User: My target is a cupin type-2 domain-containing protein from the Terrabacteria group. What site does my nanobody sit on?

Target: MGYFVSKNNVKGTQKEGHISYPMLDANNGCKAGFCSGITFYTCTEYSPPGRHDDQEGFIVMEGKGWAKVDNEEFRLKPDVCFVAPAGITHSIKRDPDSEYVKVCWFHGAI

Starting nanobody: QVQLQESGGGLVQPGGSLRLSCAASGTIISKNYMGWYRQAPGKERELVASIVSGDITGYAESVEGRFTISRDNVKNTLYLQMNSLKPEDTAMYYCRDESKGSWGQGTQVTVSS

A model of the two together, with the target as the first chain:
Amino acid sequence: MGYFVSKNNVKGTQKEGHISYPMLDANNGCKAGFCSGITFYTCTEYSPPGRHDDQEGFIVMEGKGWAKVDNEEFRLKPDVCFVAPAGITHSIKRDPDSEYVKVCWFHGAI
Amino acid sequence: QVQLQESGGGLVQPGGSLRLSCAASGTIISKNYMGWYRQAPGKERELVASIVSGDITGYAESVEGRFTISRDNVKNTLYLQMNSLKPEDTAMYYCRDESKGSWGQGTQVTVSS
Repeated sequence: MGYFVSKNNVKGTQKEGHISYPMLDANNGCKAGFCSGITFYTCTEYSPPGRHDDQEGFIVMEGKGWAKVDNEEFRLKPDVCFVAPAGITHSIKRDPDSEYVKVCWFHGAI
Repeated sequence: QVQLQESGGGLVQPGGSLRLSCAASGTIISKNYMGWYRQAPGKERELVASIVSGDITGYAESVEGRFTISRDNVKNTLYLQMNSLKPEDTAMYYCRDESKGSWGQGTQVTVSS
């Protein structure tokens, strides 16, 4: 409906190893597959990797952990930004002493 | 030693409600990552609801809008409120302390006419 949404007004969806809050989508005027939301990764081992026909970008908001995109593994901490290009696998895990890795994600066309 | 004891299961008609409880000892659940799982006969155990620090909650799509996870920090007890129950919800329900890796023994929920 409007141009904004708060996570407090969205119910979290439990997925394998993470809780996802889809937030911005076509109901907010997003077009051509653009969407964004917040996800809390709660697993300490990589879950089965994700893969999308569009590109997905990520900004780490809280917590520490690791991501694996294709065959490249790298450290996650607040303010890390990364991309999973179309067709390229990605997965995220938290450190044992971080309760989660909180990320903002967004999908772009192609 | 962590112990988790589920209760509140039973036989209920479609459309009915049940409230499951998981009493915990040997751990303080108020800040732990806690989950409710279920396992139907011949199926794999599945996570249906979870609660994380800051009361961040998540629900499997099959139960969204019908189930609510919560906890009572004074009683150190985790709850699953199950409304609008369907035959597909028939399963053994388990609570789990994800932070400790501990399971309860389970409580049976049967939804049938």

Reply: It sits on a patch of strands and neighboring loops, mostly through CDR2. All structures and binding changes here are computed predictions, not measurements. Numbering is sequential along each chain, not by an antibody scheme.

Binder Ile56 rests against target Tyr21, Phe40 and Tyr100. Backbone hydrogen bonds link binder Thr57 to target Tyr21, and binder Tyr59 to target Gly12 and Gln14. The binder's Ser50 and Ser53 hydrogen-bond to target Gln14 and Glu99, respectively. Its Tyr33 touches target Thr42, its Leu47 touches target Gln14, and its Glu61 forms a salt bridge with target Lys15. This design is our first reference, the best so far, from which mutants are made and against which they are judged.

User: Tell me whether serine in place of Gly58 affects how the nanobody binds.

Reply: It seems to: predicted binding weakens. Gly58 just grazes target Gly12, Gln14 and Ile19, and the mutant has no reliable pose. There may be too little room for a side chain.

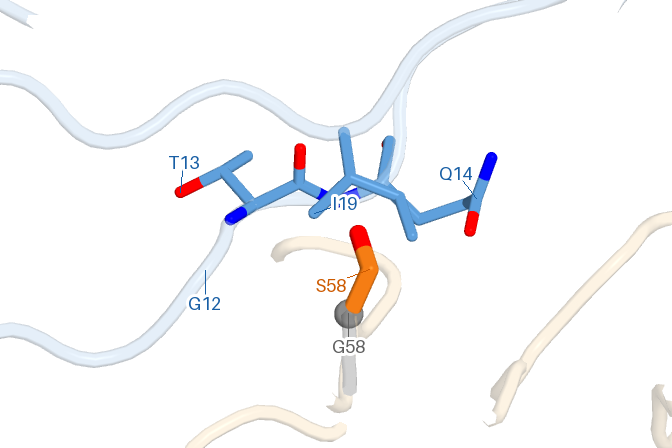
Serine (orange, new) in place of Gly58 (gray, old), overlaid on the reference pose near target Gly12, Gln14 and Ile19 (blue). The close-ups each come from a single predicted structure, whose polar contacts are dashed; the discussion ignores those that don't recur across predictions.

User: Does leucine in place of Val52 help or hurt?

Reply: It helps, by prediction. Valine hardly reaches target Ile19, Thr42 and Tyr100, whereas leucine settles against them and Phe40. The longer side chain probably fills a largely hydrophobic gap. This mutant becomes the reference.

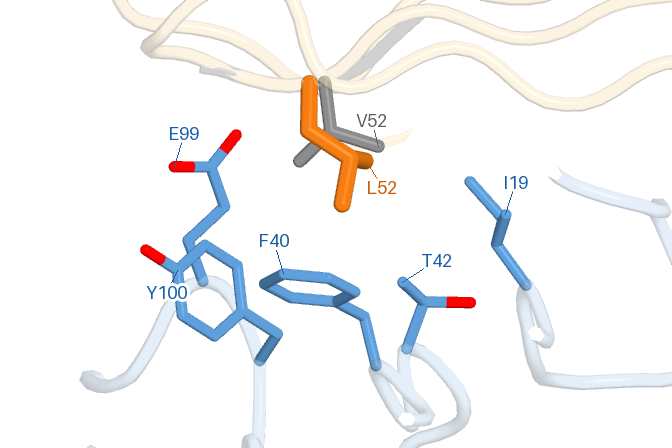
Leucine in place of Val52, with target Ile19, Phe40, Thr42 and Tyr100.

User: Would I regret ordering leucine in place of Tyr33, lysine in place of Leu52 and leucine in place of Tyr59?

Reply: Probably; predicted binding gets far worse, with no dependable pose. Lysine would bring a charge beside target Ile19 and Phe40, though losing the tyrosines could also matter.

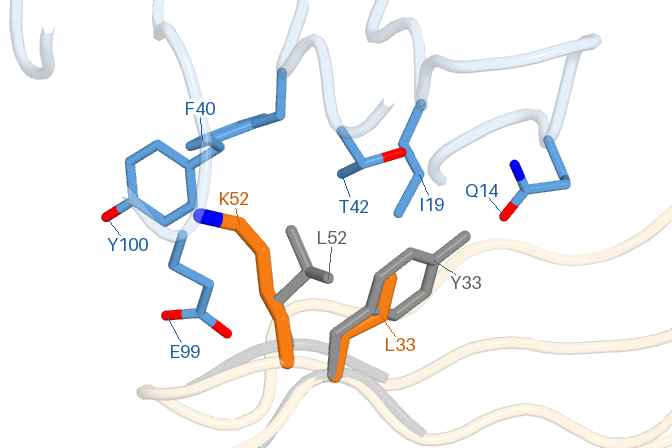
Lysine in place of Leu52 and leucine in place of Tyr33, overlaid on the reference pose near target Ile19, Phe40 and Thr42.

User: Tell me whether histidine in place of Tyr33, with phenylalanine in place of both Ser50 and Leu52, affects binding.

Reply: It seems to: modelled binding weakens sharply, and the placement is uncertain. Phenylalanine cannot make Ser50's hydrogen bond to target Gln14, and the added rings may crowd the interface, but no mutation can be blamed alone.

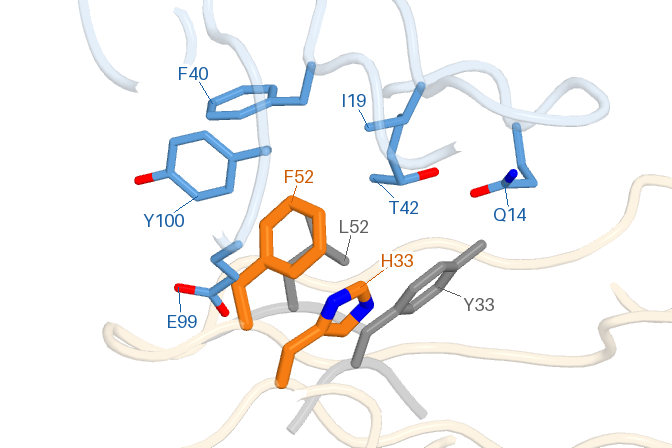
Phenylalanine in place of Leu52 and histidine in place of Tyr33, with target Ile19, Phe40 and Thr42.

User: Does threonine in place of Gly58 help or hurt?

Reply: It is predicted to hurt badly, leaving no trustworthy pose. As with serine, crowding near target Gly12, Gln14 and Ile19 is plausible, and a branched side chain would be harder still to fit.

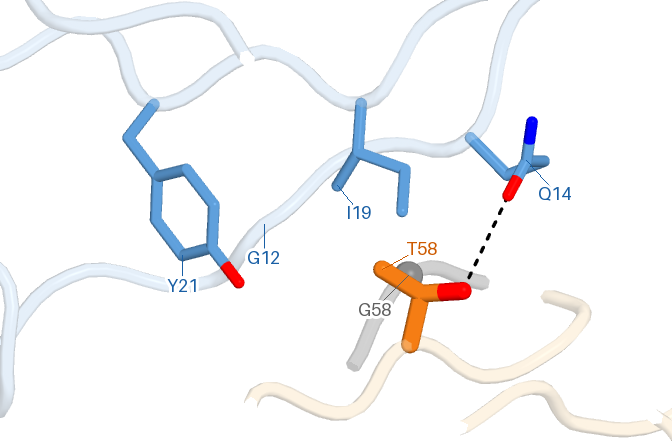
Threonine in place of Gly58, with target Gly12, Gln14 and Ile19.

User: Would I regret lysine in place of Leu52, aspartate in place of Ser53 and leucine in place of Thr57?

Reply: Probably; computed binding is far worse, and the pose is unresolved. Ser53 hydrogen-bonds to target Glu99, which aspartate could repel, while lysine again puts a charge in a hydrophobic spot. The separate effects are unknown.

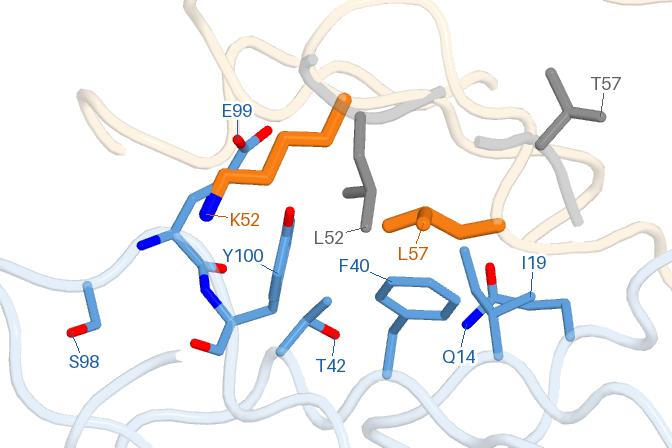
Lysine in place of Leu52 and leucine in place of Thr57, overlaid on the reference pose near target Ile19, Phe40 and Glu99.

User: Tell me whether arginine in place of Leu52, glutamate in place of Thr57 and glutamine in place of Gly58 affect binding.

Reply: They seem to: predicted binding drops steeply, with no convincing pose. Losing Gly58 might suffice, and arginine looks ill suited to leucine's place against target Ile19 and Phe40.

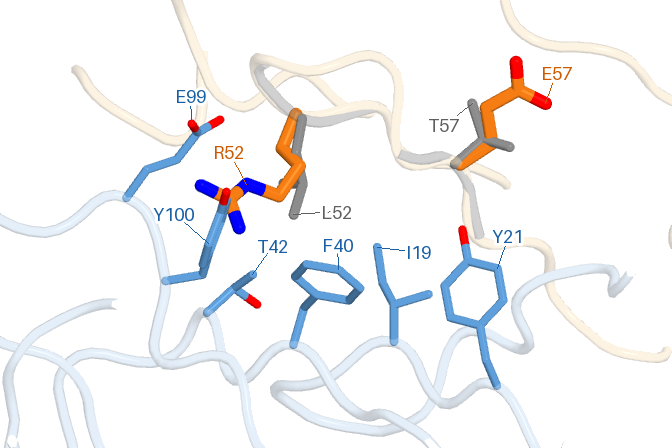
Arginine in place of Leu52 and glutamate in place of Thr57, overlaid on the reference pose near target Ile19, Tyr21 and Phe40.

User: Does tryptophan in place of Tyr59 help or hurt?

Reply: It hurts greatly in the prediction, and the mutant cannot be placed reliably. Tyr59 bonds to target Gly12 and Gln14 backbone to backbone. Tryptophan could in principle do the same, so its bulk may disturb that alignment.

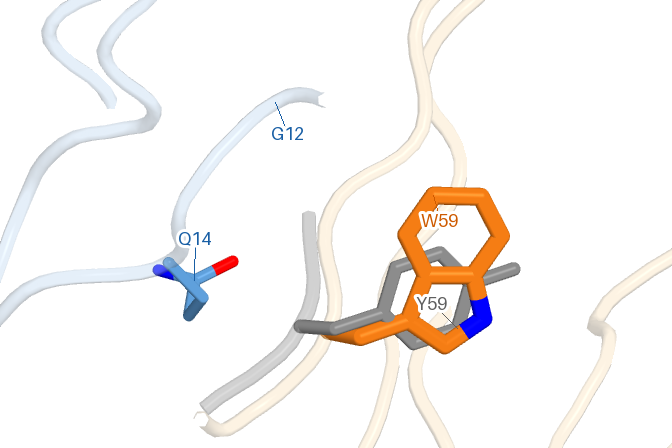
Tryptophan in place of Tyr59, with target Gly12 and Gln14.

User: Would I regret ordering serine in place of Asn32, arginine in place of Tyr33 and proline in place of Leu52?

Reply: Probably; binding is expected to be much worse, and no clear pose emerges. Proline could distort CDR2 and forfeit leucine's packing, while arginine may upset the contact with target Thr42.

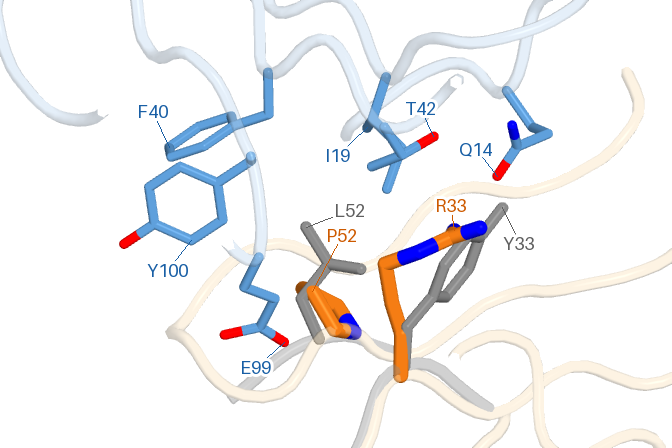
Proline in place of Leu52 and arginine in place of Tyr33, overlaid on the reference pose near target Phe40, Thr42 and Tyr100.

User: Tell me whether histidine in place of Tyr33, leucine in place of Ile56 and phenylalanine in place of Tyr59 affect binding.

Reply: They seem to: predicted binding weakens. Histidine still touches target Thr42, and phenylalanine keeps the backbone bonds. Leucine holds target Tyr21 and Phe40 but loses Tyr100, a small difference that need not be the cause.

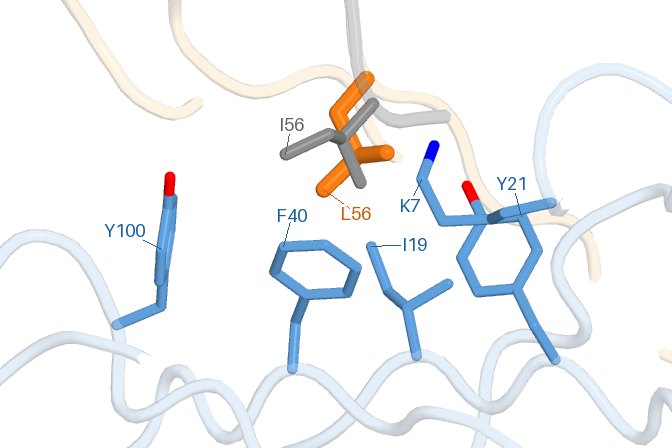
Leucine in place of Ile56, with target Tyr21, Phe40 and Tyr100.

User: Does isoleucine in place of Thr57, with glutamine in place of both Gly58 and Tyr59, help or hurt?

Reply: It hurts modelled binding severely, leaving the pose in doubt. In the reference, this stretch makes backbone bonds to target Gly12, Gln14 and Tyr21, a close fit that the new side chains probably disrupt.

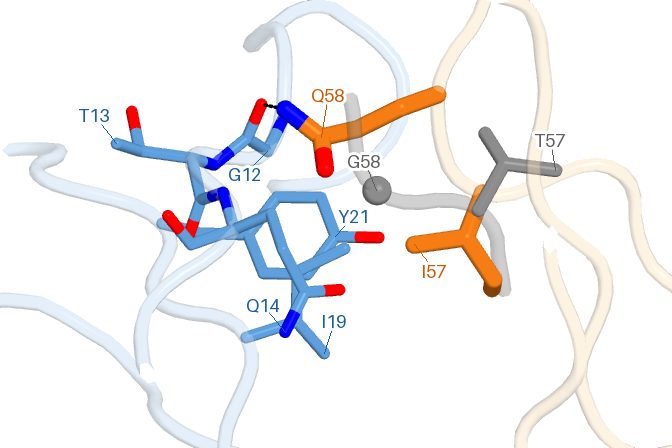
Glutamine in place of Gly58 and isoleucine in place of Thr57, with target Gly12, Gln14 and Tyr21.

User: Would I regret alanine in place of Ile56, valine in place of Gly58 and asparagine in place of Tyr59?

Reply: Probably; predicted binding is far worse, without a credible pose. Alanine offers target Tyr21 and Phe40 less surface, and valine may crowd the glycine's space, though the effects cannot be separated.

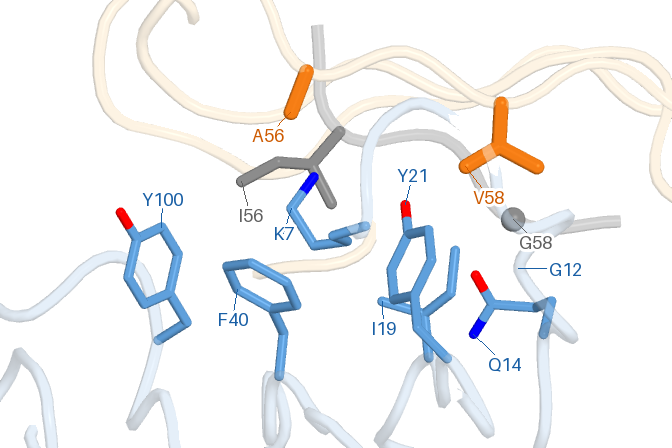
Alanine in place of Ile56 and valine in place of Gly58, with target Ile19, Tyr21 and Phe40.

User: Tell me whether isoleucine in place of Gly54, phenylalanine in place of Glu98 and aspartate in place of Gly101 affect binding.

Reply: They seem to: predicted binding improves. Gly54 has no lasting contact, whereas isoleucine lies against target Tyr100. Binder Glu64 also meets target Lys11, while binder Leu52 loses target Thr42 and binder Ile56 loses target Tyr100. Covering the aromatic ring with isoleucine may help, but the CDR3 mutations could contribute too, despite lacking steady target contact before or after. All three carry into the new reference.

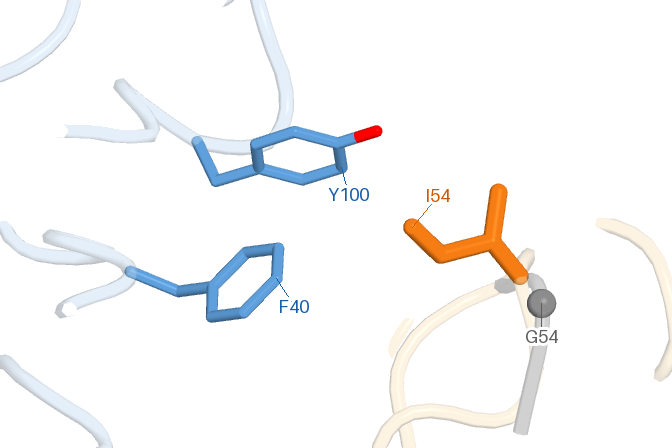
Isoleucine in place of Gly54, with target Phe40 and Tyr100.

User: Does phenylalanine in place of Tyr33 help or hurt?

Reply: Neither; computed binding is about the same. Either ring rests on target Thr42 and Glu99, so the hydrogen bond that tyrosine makes to Thr42 in this reference appears dispensable. The reference keeps Tyr33.

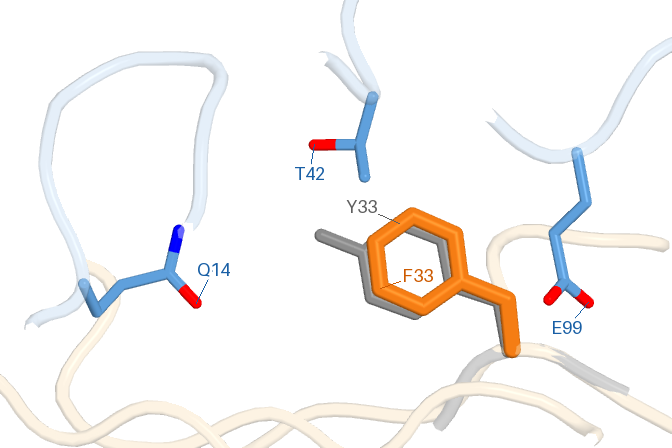
Phenylalanine in place of Tyr33, with target Thr42 and Glu99.

User: Is alanine in place of Asn32 something I'd regret ordering?

Reply: Not really; predicted binding is essentially unchanged. Asparagine only brushes target Glu99 and alanine makes no lasting contact, so there seems little to lose. The reference stands.

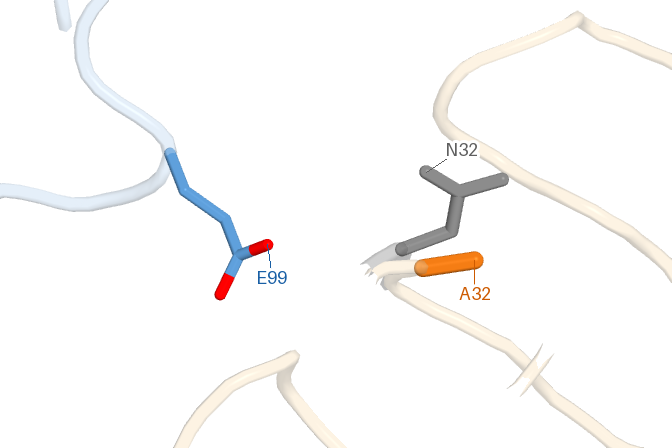
Alanine in place of Asn32, with target Glu99.

User: Tell me whether valine in place of Leu52 affects binding now.

Reply: It seems to: modelled binding weakens. Leucine here reaches target Ile19, Phe40, Glu99 and Tyr100, and valine keeps only Tyr100. Binder Tyr33 and Ser53 also lose target Glu99. Binder Asp55 gains a backbone bond to target Lys7, and binder Ile56 regains target Tyr100, but these apparently do not compensate.

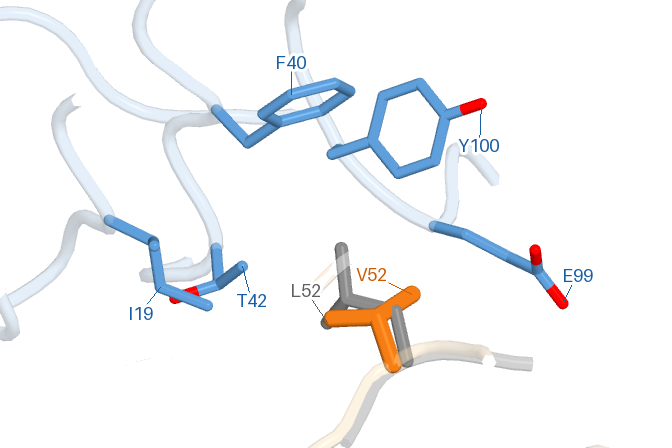
Valine in place of Leu52, with target Ile19, Phe40, Glu99 and Tyr100.

User: Does arginine in place of Ile54 help or hurt?

Reply: It hurts predicted binding. Arginine trades packing against target Tyr100 for a hydrogen bond to it and a salt bridge with target Glu62. Binder Leu52 regains target Thr42, but binder Tyr33 loses target Glu99, and binder Glu61 loses its bridge to target Lys15. The new polar bonds, which compete with water, may not repay the losses.

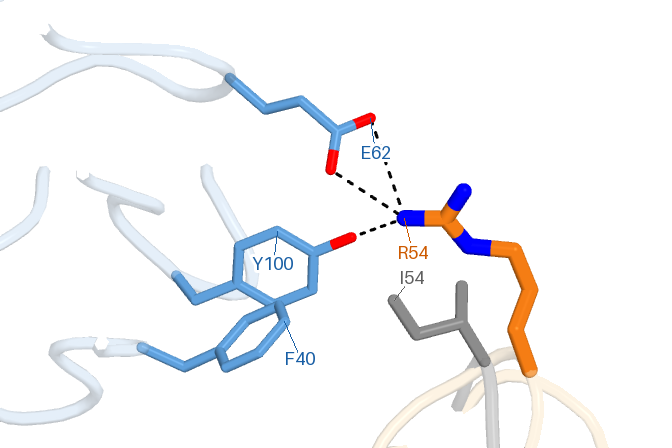
Arginine in place of Ile54, with target Glu62 and Tyr100.

User: Would I regret threonine in place of Lys31, asparagine in place of Ser50 and glutamine in place of Ile56?

Reply: Probably; expected binding is far worse, with no settled pose. Lys31 only skims target Glu99, so likelier causes are a polar glutamine against target Tyr21 and Phe40, or disruption of Ser50's bond to target Gln14.

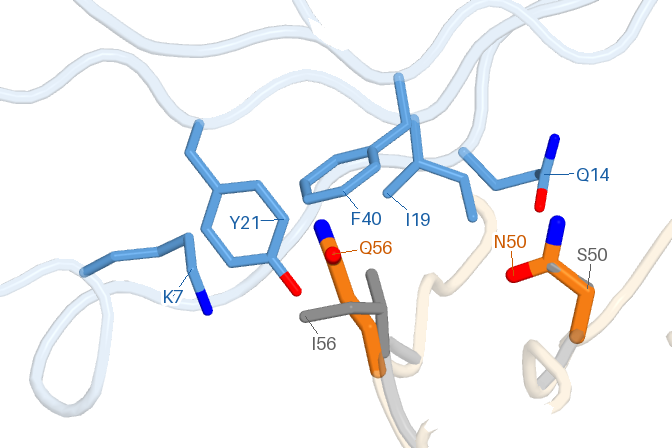
Glutamine in place of Ile56 and asparagine in place of Ser50, overlaid on the reference pose near target Gln14, Tyr21 and Phe40.

User: Tell me whether valine in place of Ile56 affects binding.

Reply: It seems to: predicted binding improves. Valine keeps target Tyr21 and Phe40 and adds Ile19, perhaps because a smaller side chain with the same branching lets the loop sit closer. This mutant becomes the reference.

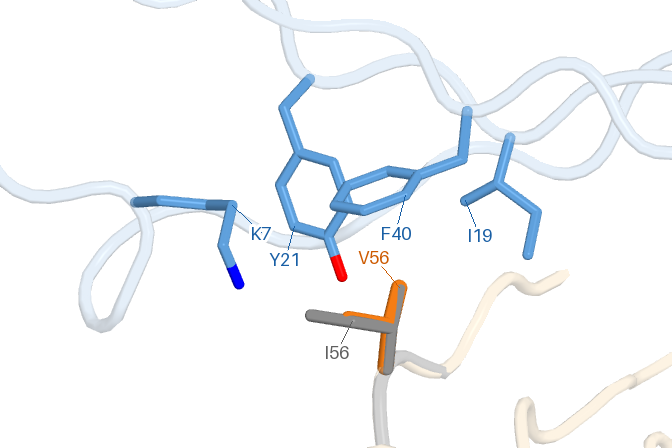
Valine in place of Ile56, with target Ile19, Tyr21 and Phe40.

User: Which design comes out best overall?

Reply: This last reference, with Leu52, Ile54, Val56, Phe98 and Asp101. It is predicted to bind far better than the start, with moderate confidence in the modelled interface.

Final nanobody: QVQLQESGGGLVQPGGSLRLSCAASGTIISKNYMGWYRQAPGKERELVASILSIDVTGYAESVEGRFTISRDNVKNTLYLQMNSLKPEDTAMYYCRDFSKDSWGQGTQVTVSS

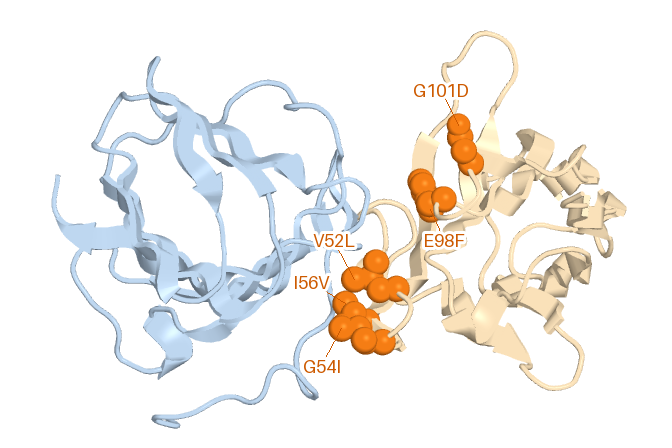
The final complex, with the target pale blue, the binder pale orange and side chains that differ from the start as orange spheres.

User: What does this target want from a binder?

Reply: The predictions favor well-fitted aliphatic side chains in CDR2 against target Ile19, Tyr21, Phe40 and Tyr100: leucine at binder position 52, valine at 56 and, less cleanly isolated, isoleucine at 54. Around them, the favored designs keep binder Ser50 and Ser53 bonding to target Gln14 and Glu99, and the backbone bonds of binder Thr57 and Tyr59, with glycine between them. At binder position 33, tyrosine and phenylalanine serve about equally.

The predictions argue against a side chain at binder position 58, tryptophan at 59, arginine at 54 and the shorter valine at 52. Charge at 52 and a polar residue at 56 also look best avoided, though that evidence comes only from combined mutations.